A nanobody against thioredoxin, one mutation at a time

The target is thioredoxin: MSKFGELINAQVPVLIDFYTDWNESSVSMHPVIKDVAAALGDKAKVIKIDVDKNQELAEALRIKGLPTLMIYKEGQMIWRQSGELDANTIIGIVQEQFSL

The starting binder is a nanobody of 123 residues: DVQLVESGGGLVQPGGSLRLSCAASGFTFSKYYMGWFRQAPGKEREFIGGIFPSGVFPYYAVSVKGRFTISRDNSKNTLYLQMNSLRPEDTAVYYCAAVRRVLSTDEEYYDYWGQGTLVTVSS

Co-folded model of the target and the binder:
Amino acid sequence: MSKFGELINAQVPVLIDFYTDWNESSVSMHPVIKDVAAALGDKAKVIKIDVDKNQELAEALRIKGLPTLMIYKEGQMIWRQSGELDANTIIGIVQEQFSL
Amino acid sequence: DVQLVESGGGLVQPGGSLRLSCAASGFTFSKYYMGWFRQAPGKEREFIGGIFPSGVFPYYAVSVKGRFTISRDNSKNTLYLQMNSLRPEDTAVYYCAAVRRVLSTDEEYYDYWGQGTLVTVSS
Repeated sequence: MSKFGELINAQVPVLIDFYTDWNESSVSMHPVIKDVAAALGDKAKVIKIDVDKNQELAEALRIKGLPTLMIYKEGQMIWRQSGELDANTIIGIVQEQFSL
Repeated sequence: DVQLVESGGGLVQPGGSLRLSCAASGFTFSKYYMGWFRQAPGKEREFIGGIFPSGVFPYYAVSVKGRFTISRDNSKNTLYLQMNSLRPEDTAVYYCAAVRRVLSTDEEYYDYWGQGTLVTVSS
């Protein structure tokens, strides 16, 4: 199983933020993702992946716009967004996965 | 034999409201993630909002958040889009789309598409 495969096969939902340090929208999302992580605690994994340091993975996942956000549940992608999103919306989407 | 059929489009004045419907058949609607997209003349199709099978927590593109509301009625196999405070830039063909595995802003993920309904916002 690949390293990425191990990350997404958690017992809780996995939220992933694909970012770069040079992209303004990605930088704007850093505090948003921090707030999301604080709100979710141990009920979800929140991971940030630098696209510039993980180019093969980004190409395999066809990352085109930044930031790109993904949610994995039980090893399967269930949600993917290109562009910024506010913390409350992200929290709500992840929390929807707990109640199921 | 899968069908998604949008209806409710038309001509409306700025500031007005419209409600679009998307009637689904040929698949188990309650198991599918649903999205609304639109395509303005000369532009690429863009995501405007989506909703999970539960219907509890729809989410929206920034351009329509606070003005548009997405809902679904799984007993009627119907997806809805309530559009309020319409602006000329909302003029587009509106499409519903269905996907089994991934709710996404990227149209490439969707399995089924409707034919679209035209909304024109003009004085």

The site centres on a strand of the target running from Gln76 to Ser82, together with nearby loops and a helix bearing Thr89, Gly92, Ile93, Glu96 and Gln97. The binder's CDR3 loop lies along the strand, where its Leu103 and Thr105 form backbone hydrogen bonds. In CDR2, the rings of Phe52, Phe57 and Tyr59 cover target Trp79 and the helix, while Tyr33 of CDR1 rests against target Ile78. Residues are numbered sequentially along each chain, not by an antibody scheme.

The structures and binding effects described here are plausible, but all are computed rather than measured. Each round compares a variant with the reference, the best design so far, which is initially the starting nanobody.

Once p.Val56Arg is made in round 1, the binder is predicted to grip the target more loosely than the reference does. Val56, in CDR2, only grazes target Glu96. Arginine could in principle pair with that acid, but the variant cannot be placed reliably on the target, so the contacts leave the loss unexplained. Valine stays.

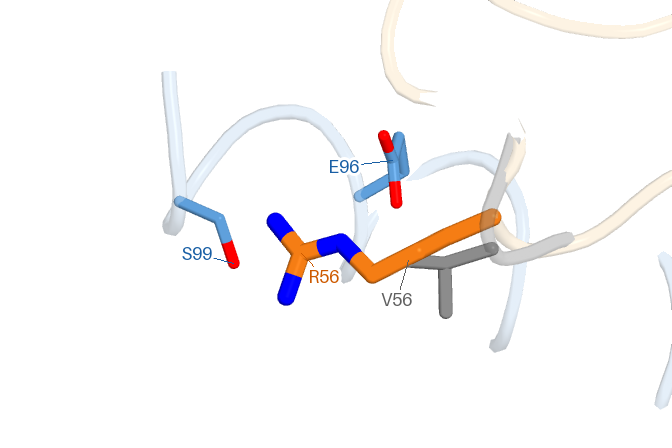
The p.Val56Arg mutation near target Glu96 and Ser99, with the old side chain in gray, the new one in orange and the target's residues in blue. Here and below, any dashes link polar atoms that lie close in one sampled model; the text counts only contacts that most of the models share.

Within the binder, the p.Leu103Glu change of round 2 greatly decreases predicted affinity. Leu103 pairs its backbone with target Ile78 and Arg80 and lays its side chain against target Trp79. The variant has no dependable bound structure. Glutamate could offer the same backbone bonds, so the likely cost lies in putting a charge where leucine covers an aromatic surface.

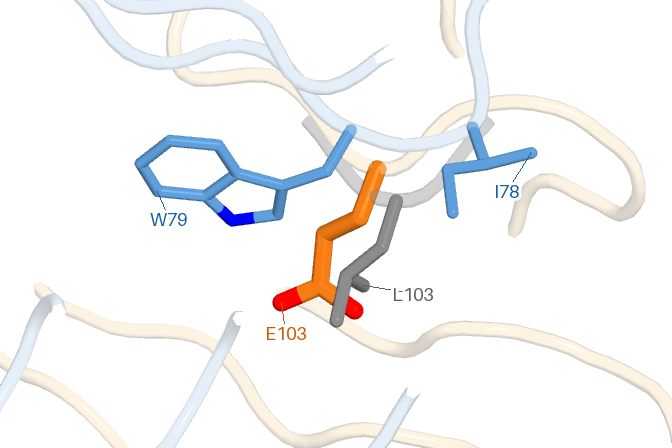
The p.Leu103Glu mutation beside target Ile78 and Trp79.

In round 3, the binder with p.Tyr33Phe is expected to bind less avidly than the reference. Without its hydroxyl, the CDR1 ring goes from packing against target Ile78 to merely brushing it. A salt bridge appears between binder Glu108 and target Arg62, but does not make up the difference. The hydroxyl may help seat the ring, although it forms no evident bond to the target.

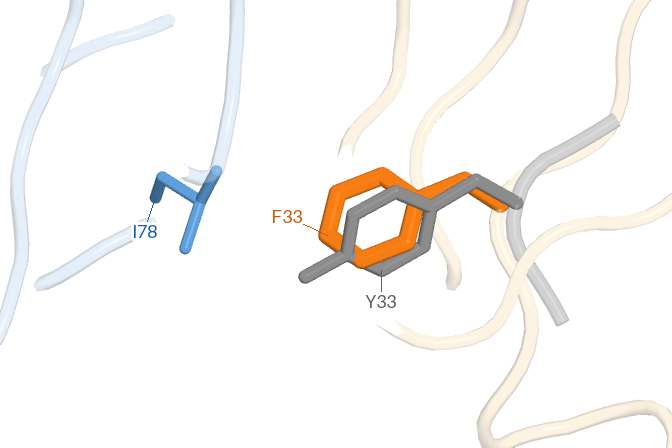
The p.Tyr33Phe mutation next to target Ile78.

After p.Tyr59Arg in round 4, the computed affinity is far lower. Tyr59 of CDR2 hydrogen-bonds to target Trp79 and packs against both that residue and target Ile93. No trustworthy placement emerges for the variant. A flexible, charged side chain is presumably a poor substitute for a flat ring on this largely nonpolar patch.

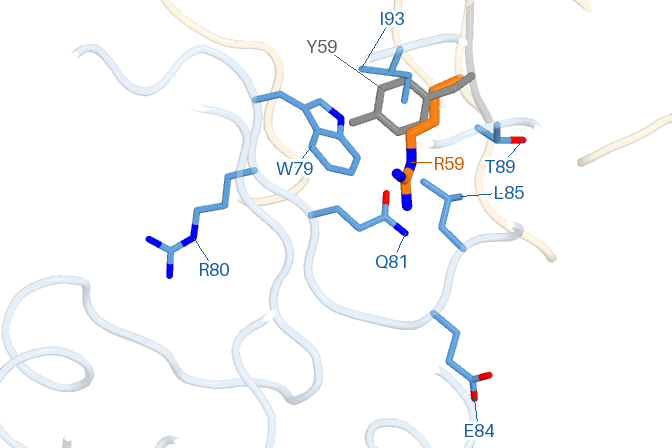
The p.Tyr59Arg variant laid onto the earlier design's pose, with target residues including Trp79, Gln81 and Ile93.

The mutation in round 5, p.Tyr33Trp, probably impairs binding severely, according to the prediction. Tryptophan is aromatic like the tyrosine that meets target Ile78, yet the bound arrangement becomes uncertain. Its double ring may be too bulky here. Taken with the phenylalanine result, this suggests that aromatic character alone does not satisfy the position.

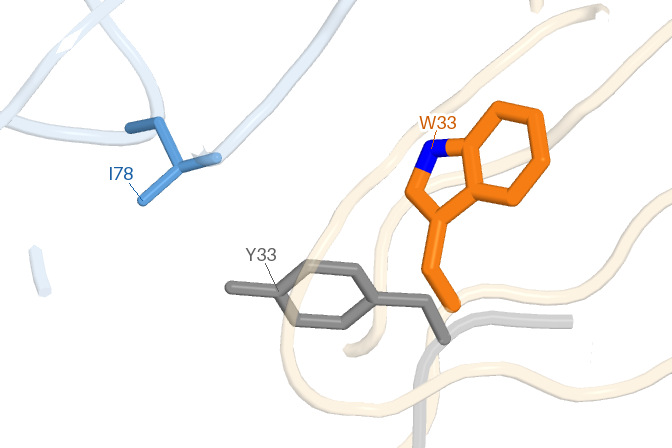
The p.Tyr33Trp mutation next to target Ile78.

With p.Leu103Tyr in place in round 6, the modelled grip is far looser than that of the reference. This mutation puts a larger, uncharged ring where leucine meets target Trp79, and the variant's contacts cannot be assigned with confidence. Since glutamate also fares badly, a compact aliphatic side chain seems best suited to this spot, where the two backbones run close together. The starting nanobody remains the reference.

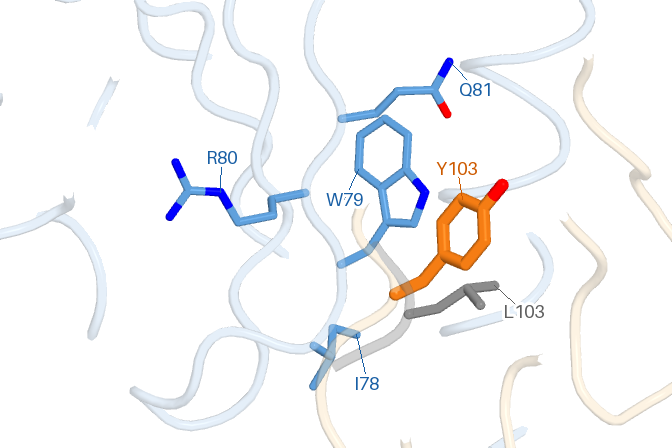
The p.Leu103Tyr mutation along target Ile78, Trp79, Arg80 and Gln81.

In round 7, the p.Ser104Gly change increases the binder's predicted affinity. Ser104 of CDR3 hydrogen-bonds to the backbone of target Arg80, whereas glycine only skims target Trp79 and Arg80. Binder Asp106 gains packing against that arginine, while binder Phe52 and Leu103 lose theirs against the tryptophan. These contacts do not account for the gain. Glycine has no side chain and tolerates unusual backbone angles, so it may let the loop lie along the strand with less strain. The mutation is carried forward.

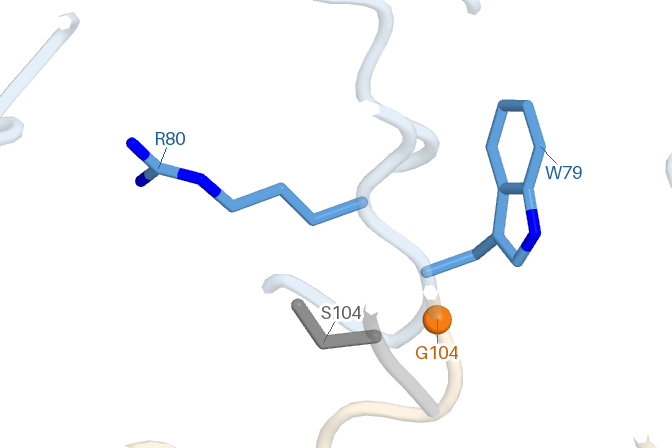
The p.Ser104Gly mutation beside target Trp79 and Arg80.

The binder with p.Tyr109Leu, in round 8, is expected to bind far less avidly than the new reference. There, Tyr109 of CDR3 lies against target Met77 and Arg80 and hydrogen-bonds to the latter. The variant yields no reliable complex. Leucine is hydrophobic but has neither a hydroxyl nor a flat face to set against arginine, and either loss could matter.

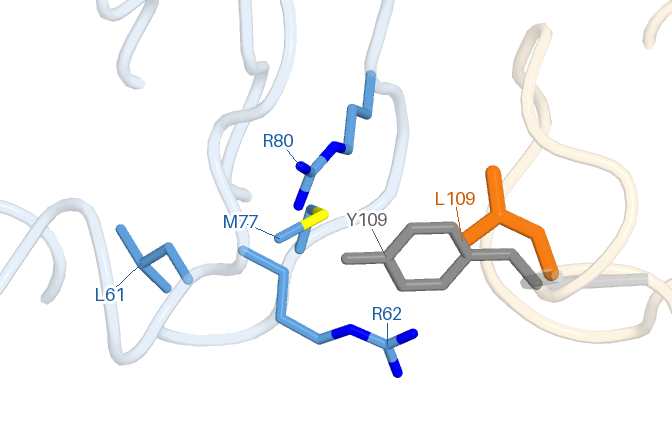
The p.Tyr109Leu mutation among target Leu61, Arg62, Met77 and Arg80.

After p.Thr105Asp in round 9, the predicted affinity is much higher. Aspartate keeps what threonine provides in CDR3: backbone pairing with target Arg80, packing against target Gln81 and a hydrogen bond to the backbone of target Ser82. It adds hydrogen bonds to the side chains of that glutamine and serine, donors that plausibly suit a short carboxylate.

The surroundings adjust too. Binder Phe47 and Tyr59 engage target Gln81, and binder Leu103 settles back against target Trp79, while binder Asp106 gives up its packing with target Arg80 and its bond to target Ser82. The reference now carries Gly104 and Asp105.

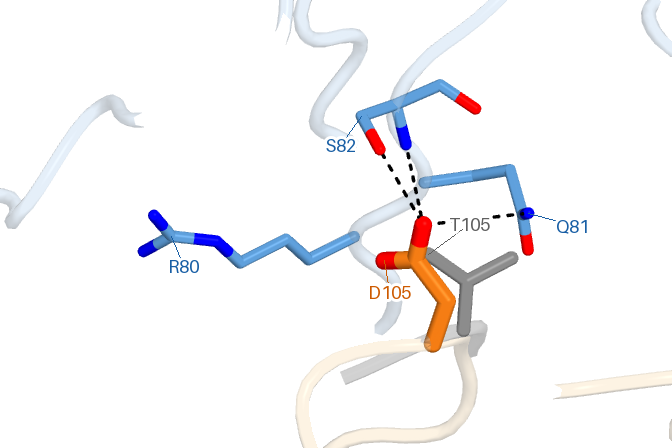
The p.Thr105Asp mutation with target Arg80, Gln81 and Ser82.

In round 10, p.Gly104Ile is predicted to impair binding severely. Gly104 makes only glancing contact with target Trp79, Arg80 and Gln81, and the isoleucine variant has no well-defined position on the target. A bulky, branched residue probably crowds or stiffens the segment between two backbone-paired neighbours, which fits the earlier preference for glycine over serine.

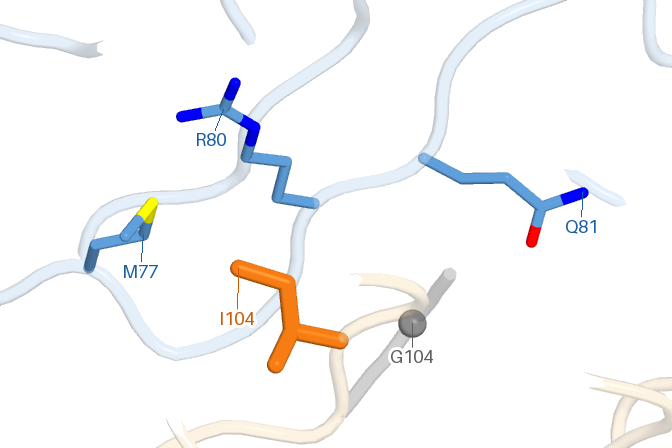
The p.Gly104Ile mutation near target Met77, Arg80 and Gln81.

Once p.Tyr59Met is made in round 11, the binder is expected to hold the target far more loosely than the reference does. Tyr59 by now hydrogen-bonds to target Trp79 and Gln81 and packs against target Trp79, Thr89 and Ile93. Where methionine would sit is uncertain. It lacks both the rigid ring and the hydroxyl, so hydrophobicity alone appears insufficient.

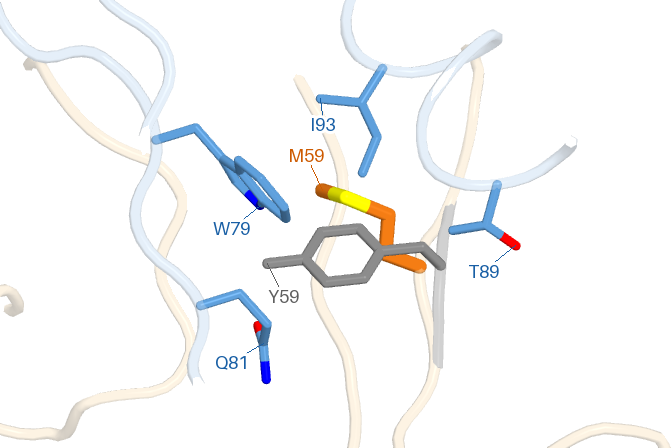
The p.Tyr59Met variant laid onto the earlier design's pose, with target Trp79, Gln81, Thr89 and Ile93.

Within the binder, the p.Asp105Pro change of round 12 sharply decreases computed affinity. Asp105 bonds to target Arg80, Gln81 and Ser82, using both backbone and side chain. No convincing complex is obtained with proline. It has neither a carboxylate nor a backbone amide hydrogen, and its ring restricts the chain, so it probably disrupts the pairing with the strand.

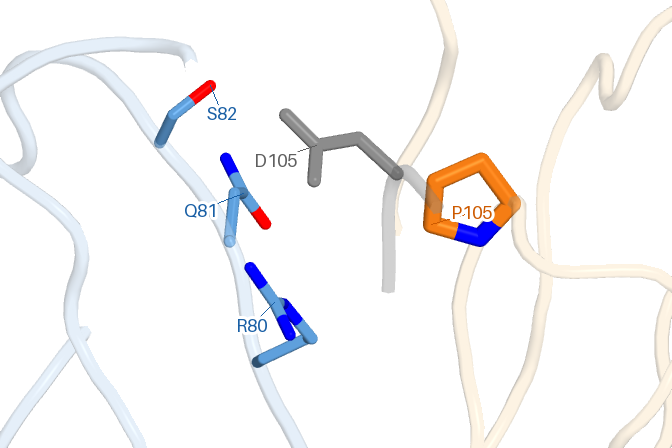
The p.Asp105Pro mutation with target Arg80, Gln81 and Ser82.

In round 13, the binder with p.Tyr59Ser is predicted to bind less avidly than the reference. Serine keeps a hydrogen bond to target Gln81 but loses the bond to target Trp79 and all the ring's packing. Binder Lys65 and Asp105 also lose hydrogen bonds to target Thr89 and Gln81, respectively, and binder Val102 no longer packs against target Trp79. A hydroxyl seems to preserve part of tyrosine's role, which may explain why the loss is milder than with arginine or methionine.

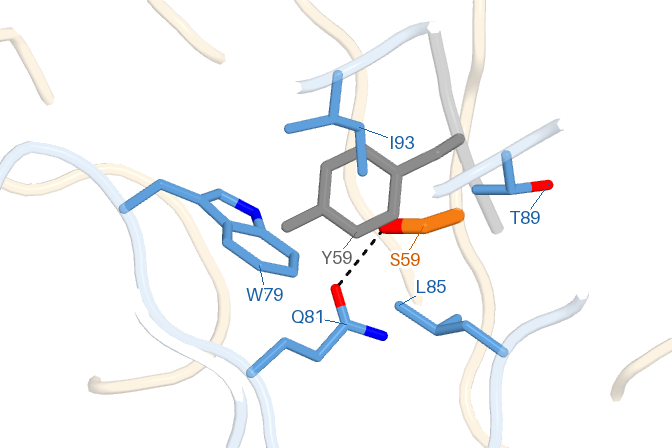
The p.Tyr59Ser mutation among target Trp79, Gln81, Leu85, Thr89 and Ile93.

After p.Tyr33Thr in round 14, the modelled affinity is much lower. Tyr33 only brushes target Ile78 in this reference, and threonine makes no lasting contact. Elsewhere, binder Tyr59, Arg101 and Asp106 gain contacts and binder Phe47 loses one, which hardly explains so large a drop. With phenylalanine, tryptophan and threonine all disfavored, tyrosine may be supporting the shape of the binder's own loops.

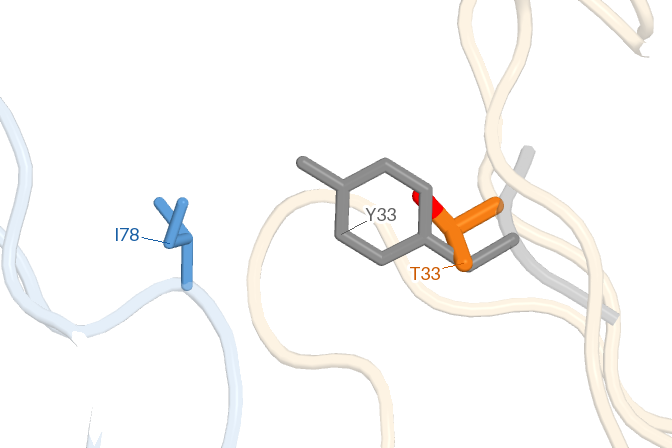
The p.Tyr33Thr mutation next to target Ile78.

In round 15, p.Val56Arg is predicted to improve binding greatly. Val56 has no persistent contact in the reference, whereas the long, positive arginine forms a salt bridge with Glu96 on the target helix. Binder Phe52 shifts from target Glu96 to Gln97. Binder Tyr59 trades its hydrogen bond to target Trp79 for one to the backbone of target Ser82, and replaces binder Phe47 against target Gln81.

The same mutation is unfavorable in round 1, where the binder lacks only p.Ser104Gly + p.Thr105Asp. A better-seated CDR3 may be what lets the arginine find its partner, though neither CDR3 mutation can be singled out. Arg56 joins the reference.

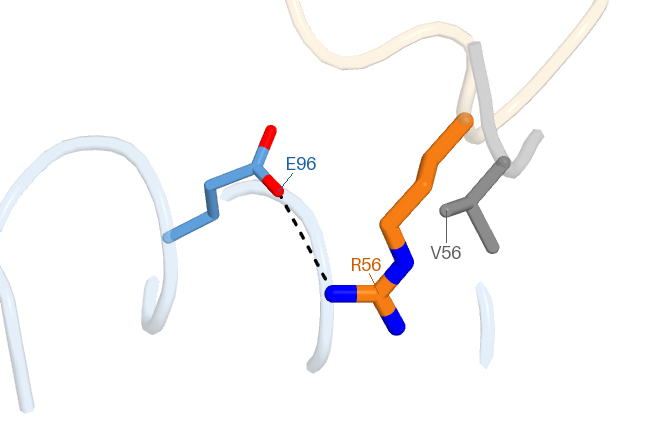
The p.Val56Arg mutation beside target Glu96, with the old binder laid onto the new pose.

Once p.Asp105Asn is made in round 16, the predicted grip is looser than that of the reference. Asparagine retains the bonds to the backbones of target Arg80 and Ser82 and the packing against target Gln81, but loses the bonds to the glutamine and serine side chains. These are the same contacts that threonine makes. Because asparagine is nearly the same size as aspartate, the comparison points to the carboxylate as the useful feature.

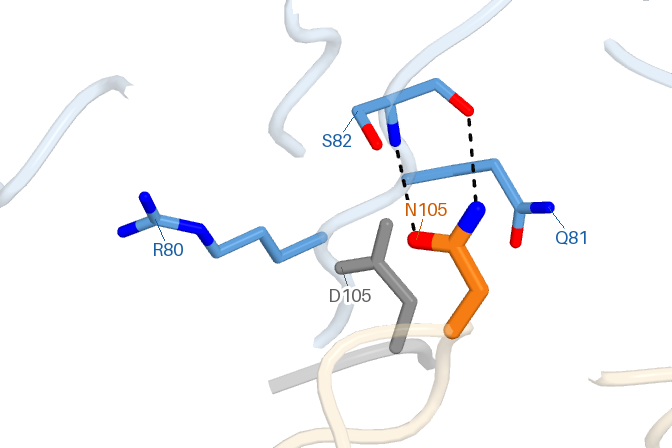
The p.Asp105Asn mutation with target Arg80, Gln81 and Ser82.

The p.Arg101Thr change in round 17 decreases the binder's computed affinity. Arg101 of CDR3 lightly touches target Gln76, Met77 and Ile78, and threonine still grazes the latter two. Larger shifts occur farther away: binder Phe47, Phe52 and Tyr59 rearrange their contacts, and binder Phe57 loses its packing against target Thr89 and Ile93. The effect may therefore be indirect, acting through the way the nanobody sits.

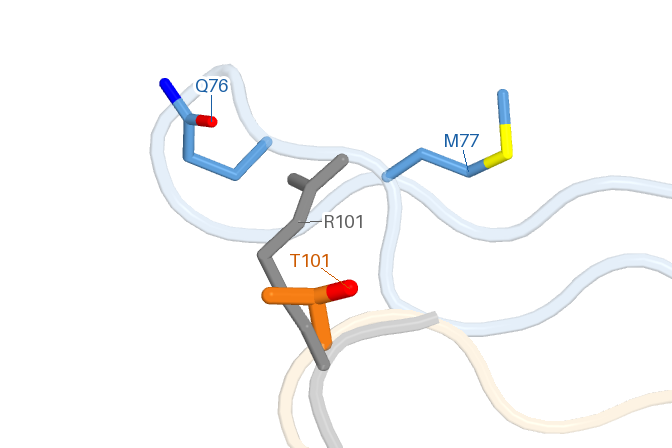
The p.Arg101Thr mutation near target Gln76 and Met77.

In round 18, the binder with p.Asp106His is expected to bind far less avidly than the reference. Asp106 of CDR3 forms salt bridges with target Arg62 and Arg80, while histidine keeps only the packing against the latter. Binder Tyr59 and Tyr109 gain some packing, and other CDR2 contacts lapse. The likeliest cause is the loss of a negative charge between the arginines, which a mostly neutral histidine cannot supply. Aspartate stays.

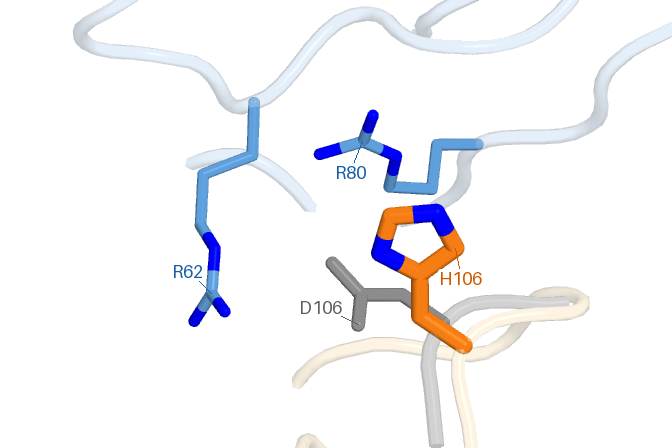
The p.Asp106His mutation with target Arg62 and Arg80.

The best design of the series is the reference set in round 15, which carries p.Val56Arg + p.Ser104Gly + p.Thr105Asp. It is predicted to bind far better than the starting nanobody, and its interface is modelled with confidence.

Its sequence is: DVQLVESGGGLVQPGGSLRLSCAASGFTFSKYYMGWFRQAPGKEREFIGGIFPSGRFPYYAVSVKGRFTISRDNSKNTLYLQMNSLRPEDTAVYYCAAVRRVLGDDEEYYDYWGQGTLVTVSS

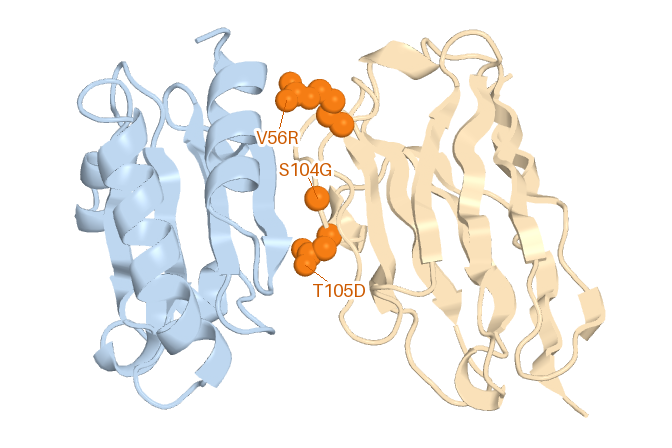
The whole final complex, with the target in pale blue, the binder in pale orange and the side chains that differ from the start as orange spheres.

Against this target, the predictions favor a CDR3 that pairs its backbone with the strand at target Ile78 and Arg80. Along that loop they favor leucine at 103 to cover target Trp79, glycine at 104, aspartate at 105 to bond with target Gln81 and Ser82, and another aspartate at 106 to bridge target Arg62 and Arg80. They count against an acid or a large ring at 103, bulk at 104, proline at 105 and the loss of either aspartate's charge.

Over the helix and the adjoining strand, the favored binder presents the rings of Phe52, Phe57 and Tyr59. Only Tyr59 is varied here, and its ring and hydroxyl together outperform a charged, a flexible nonpolar and a small polar replacement. Binder Ser54 and Arg56 meet target Glu96, although the arginine's predicted benefit appears only in the design carrying Gly104 and Asp105. The predictions also favor keeping binder Tyr33, Arg101 and Tyr109: none is prominent in the final interface, yet every replacement tried lowers the expected affinity.